# Redesigning a nanobody against D-ribose pyranase

The target, D-ribose pyranase: MKKSGILNKEICNLIGSMGHTDLLVISDSGLPIASDRYRIDVSIVGGKPGVFDVLDPVLEELEVEKVIFSEEMKTVSPKCLEETLKHLPEGIEVEFVPHVKFKELTNTQSKGVIRTGEQIPYSSIILVGGVTY

The starting nanobody, numbered sequentially along its chain: QVQLVESGGGLVQAGGSLRLSCGASGTSSIPYLMGWYRQASGKQRELVASILRNGITIYADSVKGRFTISRDNAKNTVYLQMNSLKPEDTAVYYCKAFLKSRKSRGDYWGQGTQVTVSS

Folding the sequences together gives this model.
Amino acid sequence: MKKSGILNKEICNLIGSMGHTDLLVISDSGLPIASDRYRIDVSIVGGKPGVFDVLDPVLEELEVEKVIFSEEMKTVSPKCLEETLKHLPEGIEVEFVPHVKFKELTNTQSKGVIRTGEQIPYSSIILVGGVTY
Amino acid sequence: QVQLVESGGGLVQAGGSLRLSCGASGTSSIPYLMGWYRQASGKQRELVASILRNGITIYADSVKGRFTISRDNAKNTVYLQMNSLKPEDTAVYYCKAFLKSRKSRGDYWGQGTQVTVSS
């Protein structure tokens, strides 16, 4: 059995498939996800798991060069945004896009979407794959 | 020890302006995030504005367009320009810095400065 780290086989598969600049999305419970996306639904009930329950283990195993948030998060959920920024490693670039663009990136360019139970508005995050070399 | 020192608070008439400053000392690290929170009497502390090391800004909706946050990384200092002040802006304003360095990682808070906006 796996000794440590992420146990979910679909999340492990997604991380293992990530190349430079590929997009991995960790979504709140309400983010629309197109039927042709690789959807990994780990939600149980509202709030469980939260975004950080997924983000933290993913950042331990995935090299990430940039994260993308919805611009609306700045005004609707600024406290959640501040807290999320504290979870990011040093050197990660931060970008904001309008939520309509966030949904477009998710549904046309993402390698996969991990759906959580998170209910804080606009709390979804796009992780842009980096390189280890 | 990391210390944050605020200045610039005071009494001002509605429609007026104030500029808050906060310097971080006791560290060689540039704070990842600096910002301002405020707490009005009998209310919970709320975020006013934050600025990342790279200059990206975050504003509460209630102050967007009226307040401007900026920082000088060489001085480890954050500024809040508050224009078009309203009586509802009356609060104690707290400076915050978040450090990501291994030696000093965490939130650090100033002692607060009173801002009072009279009608």

All structures and outcomes here were predicted by computation, not measured.

## Round 1: I56L

The nanobody's I56, in CDR2, rested against V94 and F96 on a strand of the target. With leucine there, the design was superior by the score, and I56L was kept. L56 held both partners, while the binder's Y32 gained a hydrogen bond to the target's L85 backbone and its I58 met the target's E82. Moving the side chain's branch point probably improved the fit while preserving its hydrophobic character.

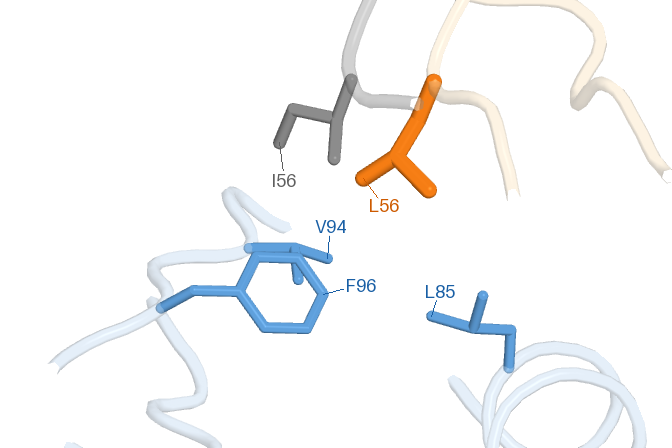
I56L, with the old side chain in gray, the new one in orange and target residues L85, V94 and F96 in blue. Only one of the repeated predictions is pictured each time, with dashes for its possible hydrogen bonds; the text follows the consensus of the predictions, so the two can differ.

## Round 2: I58V

This substitution shortened CDR2's I58, which lay against the target's helix at P78, L81 and E82. The result was far inferior by the score and was dropped. V58 kept the target's L81 and picked up F96 but lost P78 and E82, and the binder's S50 stopped packing against E82. Isoleucine's extra carbon seemed to help seat the nanobody on the helix.

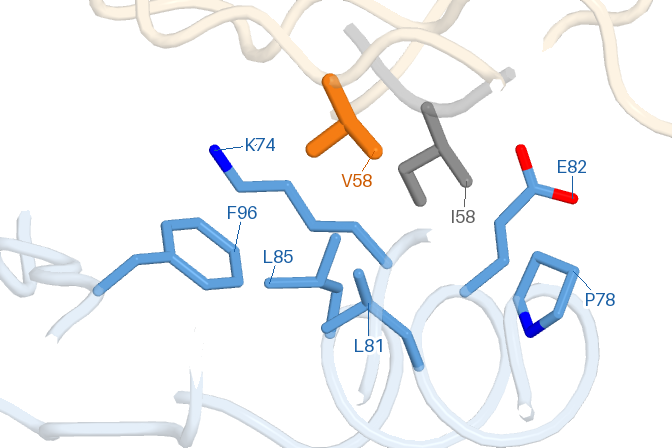
I58V with target residues K74, P78, L81, E82, L85 and F96.

## Round 3: L33N, Y59M and K96L

In CDR1, L33 touched the target's E82, and in CDR2, Y59 grazed its K74 and P78. CDR3's K96 formed a salt bridge with the target's E82, close to the like-charged K86.

Replacing all three gave a design far inferior by the score, and it was discarded. No reliable pose emerged. Losing both a charge partner and a packing partner for E82 was a plausible cause, though no substitution could be singled out.

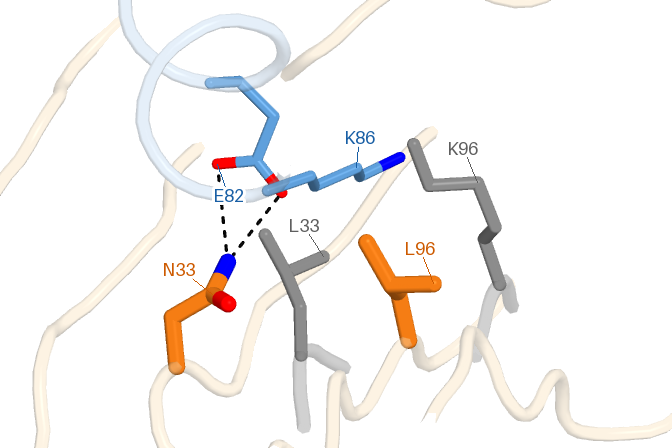
K96L and L33N with target residues E82 and K86.

## Round 4: R53K, I58M and K100R

In CDR2, R53 formed a salt bridge with the target's E90, and I58 touched its P78, L81 and E82. CDR3's K100 leaned on the target's K86 and hydrogen-bonded to its L88 backbone.

By the score, the combination was inferior, so it was set aside. K53 retained the salt bridge, R100 bonded to the target's backbone at L85 and L88, and M58 shifted to the target's K74, L81 and L85. The binder also lost Y32's hydrogen bond and S50's packing. As with valine, position 58 had left P78 and E82, which may have contributed.

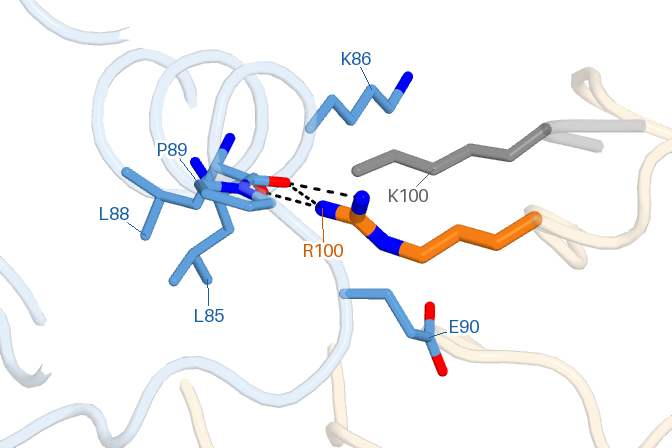
K100R with target residues L85, K86, L88, P89 and E90.

## Round 5: L52T

CDR2's L52, which sat against the target's L85, became the smaller, more polar threonine. This proved superior by the score and joined I56L in the best design so far. T52 only brushed L85, but the binder's L56 now reached that residue, and its L33 reached the target's K86. Less bulk at position 52 may have let its neighbors settle closer.

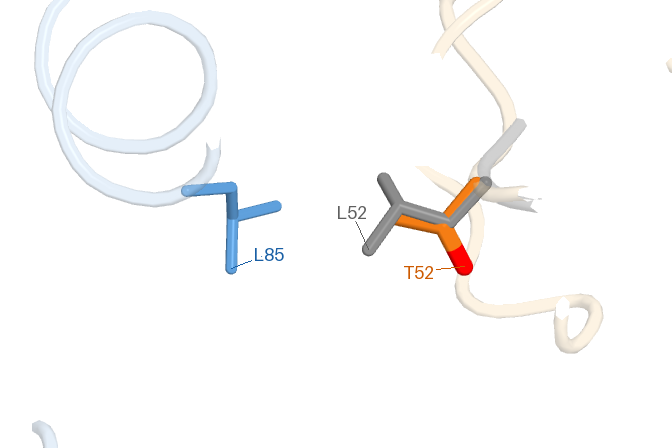
L52T with target residue L85.

## Round 6: L99Q, K100R and G106Y

All three substitutions fell in CDR3. L99 and G106 had no lasting contact with the target, whereas K100 touched the target's K86 and bonded to its L88 backbone.

The trio was superior by the score and was carried forward. Q99 and Y106 found no steady partner either, and R100 merely skimmed the target from K86 to E90. The binder's Y32 moved from the target's L85 to E90, and framework residue L47 reached the target's K79. These contacts did not clearly explain the gain.

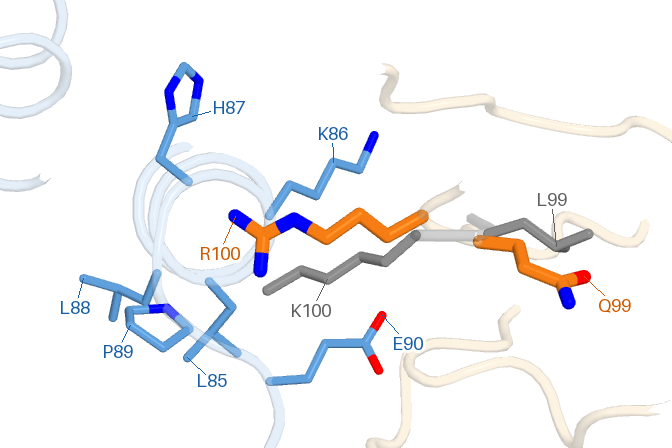
K100R and L99Q with target residues L85, K86, H87, L88, P89 and E90.

## Round 7: Y59L, K96Y and F98W

CDR2's Y59 lightly touched the target's K74 and P78. In CDR3, K96 paired with the target's E82, and F98 lay against its K86.

The variant was about level by the score and was not adopted. L59 stayed peripheral, while Y96 and W98 both packed against the target's K86, with Y96 adding a hydrogen bond. Framework residue Y37 gained one to the target's K79. These bonds, and relief from having two lysines close together, may have offset the lost salt bridge.

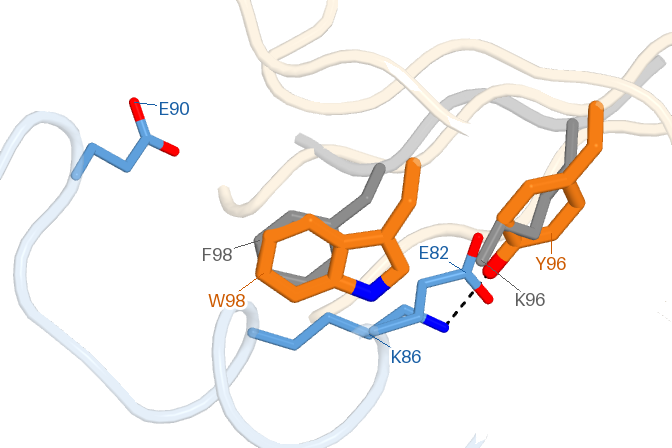
K96Y and F98W with target residues E82, K86 and E90.

## Round 8: Y32K

Lysine replaced CDR1's Y32, which rested on the target's E90. The design came out far inferior by the score, and tyrosine stayed. K32 formed no salt bridge with E90, instead hydrogen-bonding to the target's backbone at L85 and L88. Those bonds apparently could not make up for a broad aromatic ring against this loop.

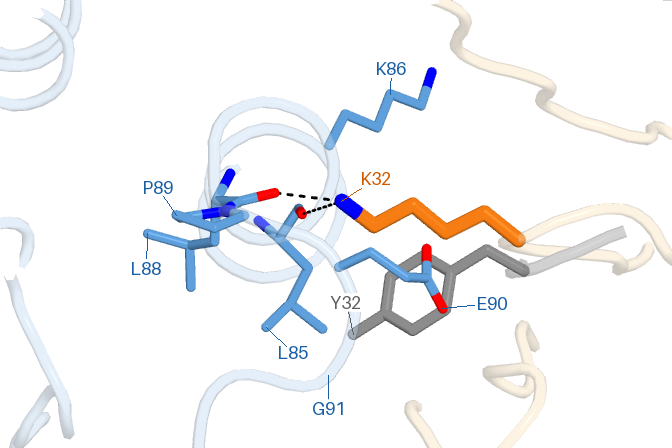
Y32K with target residues L85, K86, L88, P89, E90 and G91.

## Round 9: L33I, S101L and R105M

CDR1's L33 contacted the target's E82 and K86. In CDR3, S101 had no stable partner, and R105 lay against the target's H87.

Superior by the score, this variant became the best design so far. I33 turned to the target's L85, M105 covered its K86 and H87, and L101 made no steady contact. The binder's Y32 also gained a hydrogen bond to the target's G91 backbone. Better nonpolar packing along the helix was a likely reason, but the substitutions were not tested separately.

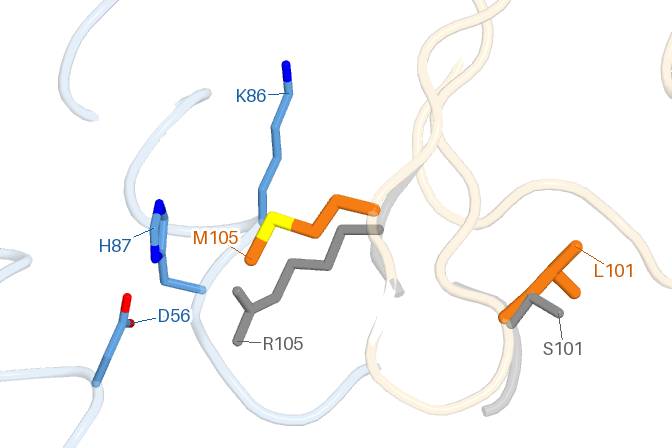
R105M and S101L with target residues D56, K86 and H87.

## Round 10: I33V

CDR1's I33, now against the target's L85, was trimmed to valine. That left the design far inferior by the score, so isoleucine remained. V33 touched the target's E82 instead of L85. Of leucine, isoleucine and valine, only isoleucine packed against L85 from here, suggesting that both length and branching mattered.

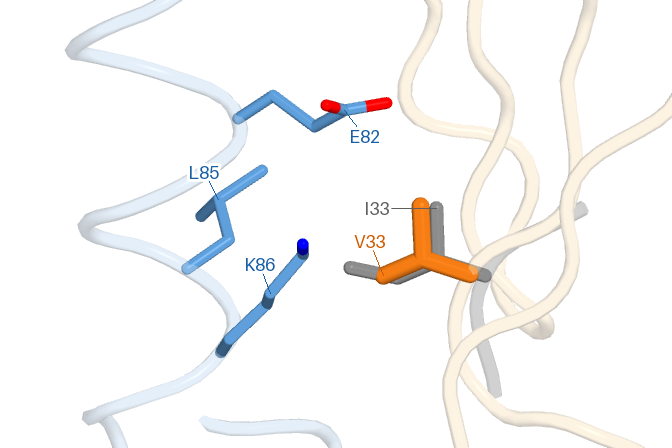
I33V with target residues E82, L85 and K86.

## Round 11: Y32R, S50A and I58N

CDR1's Y32 touched the target's E90 and bonded to its G91 backbone. In CDR2, S50 hydrogen-bonded to the target's E82, and I58 covered its P78, L81 and E82.

The triple substitution was far inferior by the score and was rejected. The nanobody could not be placed with confidence. Removing a ring, a hydroxyl and a hydrophobic contact together probably stripped away too much, although each one's share was unknown.

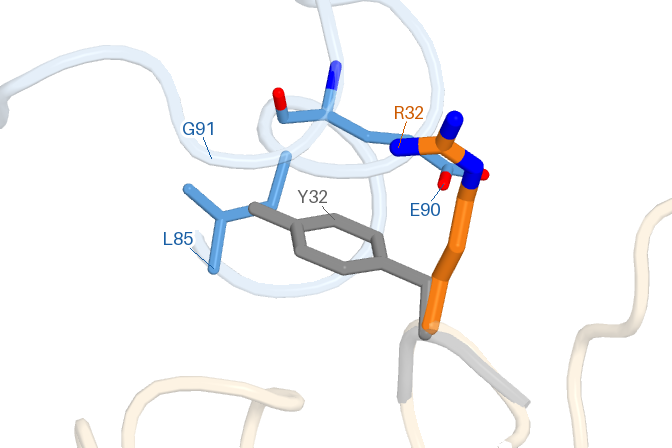
Y32R, overlaid on the earlier design's pose, with target residues L85, E90 and G91.

## Round 12: L56S

Serine took the place of CDR2's L56, which covered the target's V94 and F96. By the score this was far inferior, and leucine was retained. The prediction gave no dependable pose. Isoleucine and leucine had both packed against this greasy patch, and a small polar side chain probably could not.

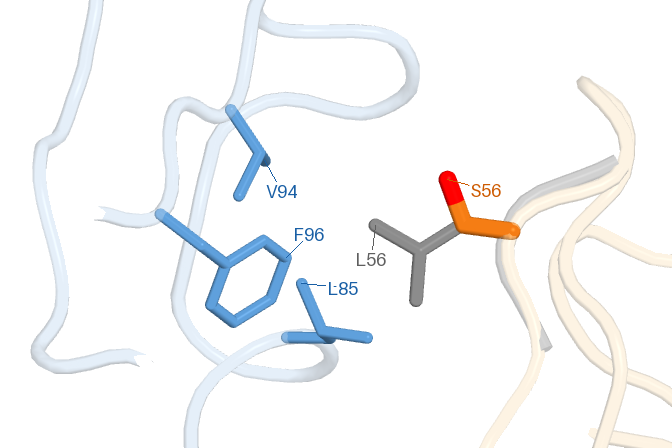
L56S, overlaid on the earlier design's pose, with target residues L85, V94 and F96.

## Round 13: F98L

CDR3's F98, lying against the target's K86, became leucine. The variant was far inferior by the score and went no further. Its position on the target was uncertain. Since tryptophan had been tolerated within the round 7 combination, a flat aromatic face may be what suited the long side chain of K86.

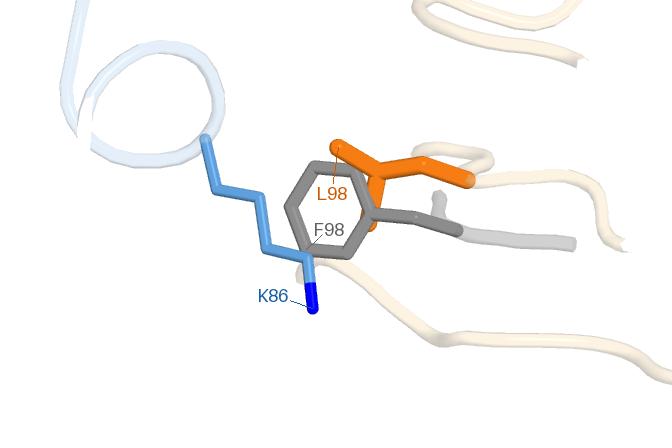
F98L with target residue K86.

## Round 14: R100K

This substitution returned CDR3's R100, then hydrogen-bonded to the target's K86 backbone, to lysine. The two designs were roughly equal by the score, and arginine stayed. K100 bonded to the target's backbone at K86 and L88, and the binder's K103 gained a salt bridge with the target's E60. Either long, positive side chain seemed adequate, hinting that K100R alone did not account for round 6.

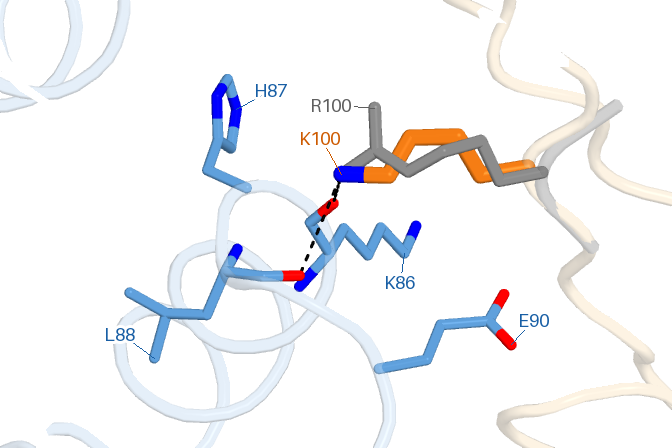
R100K with target residues K86, H87, L88 and E90.

## Round 15: N54S, L56A and Y59I

Within CDR2, N54 grazed the target's G91, L56 sat on its V94 and F96, and Y59 skimmed its K74 and P78. Changing them together was far inferior by the score, and none was kept. No convincing complex was predicted. Shrinking L56 was the likeliest cause, given the result with serine, but the other two could have contributed.

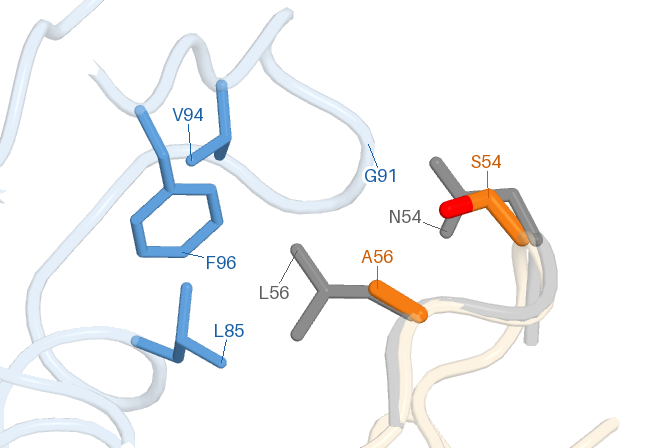
L56A and N54S, overlaid on the earlier design's pose, with target residues L85, G91, V94 and F96.

## Round 16: I33W, F98E and R100K

CDR1's I33 touched the target's L85. In CDR3, F98 leaned on the target's K86, and R100 bonded to that residue's backbone.

This set was far inferior by the score and was left behind. It yielded no trustworthy pose. R100K alone had changed little, so suspicion fell on tryptophan's bulk and the loss of the ring at position 98. A possible charge pair between E98 and the target's K86 did not rescue the design.

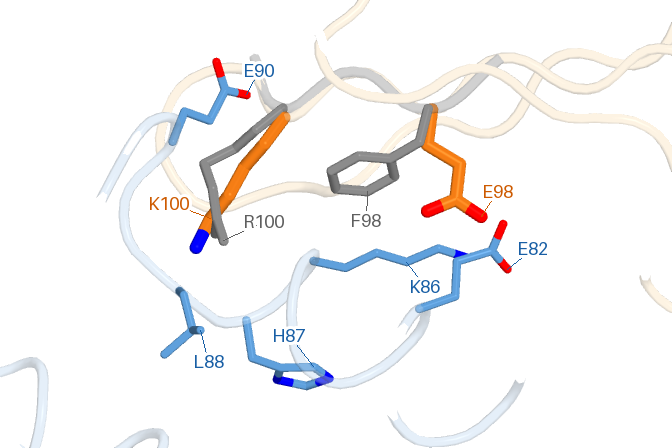
R100K and F98E, overlaid on the earlier design's pose, with target residues E82, K86, H87, L88 and E90.

## The best design and what the predictions favor

The best design overall came from round 9: QVQLVESGGGLVQAGGSLRLSCGASGTSSIPYIMGWYRQASGKQRELVASITRNGLTIYADSVKGRFTISRDNAKNTVYLQMNSLKPEDTAVYYCKAFQRLRKSMYDYWGQGTQVTVSS

It carried L33I, L52T, I56L, L99Q, K100R, S101L, R105M and G106Y. It was far superior to the starting nanobody by the score, and its interface was predicted with confidence.

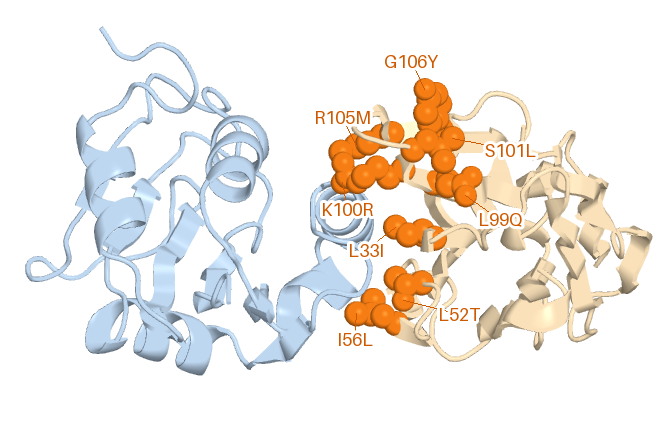
The whole final complex, with the target in pale blue, the binder in pale orange and side chains that differ from the start as orange spheres.

The predictions favor closely fitted aliphatic side chains on this target's hydrophobic surface: the binder's I33 on the target's L85, L56 on its V94 and F96, and I58 on its P78 and L81. Nearby, at binder position 52, the smaller threonine is preferred to leucine. Aromatic rings are favored at binder positions 32 and 98, even though their target partners, E90 and K86, are charged.

Polar contacts complete the modelled interface. The binder's Y37, S50 and K96 surround the target's E82, while R53 pairs with the target's E90 and D107 with its K86, though none of these was changed alone. Binder position 100 accepts lysine or arginine.

The predictions argue against shortening the side chains at binder positions 33, 56 and 58, even by the single carbon that separates isoleucine from valine. They also argue against giving up the rings at 32 and 98, even for a charge that looks complementary to the target.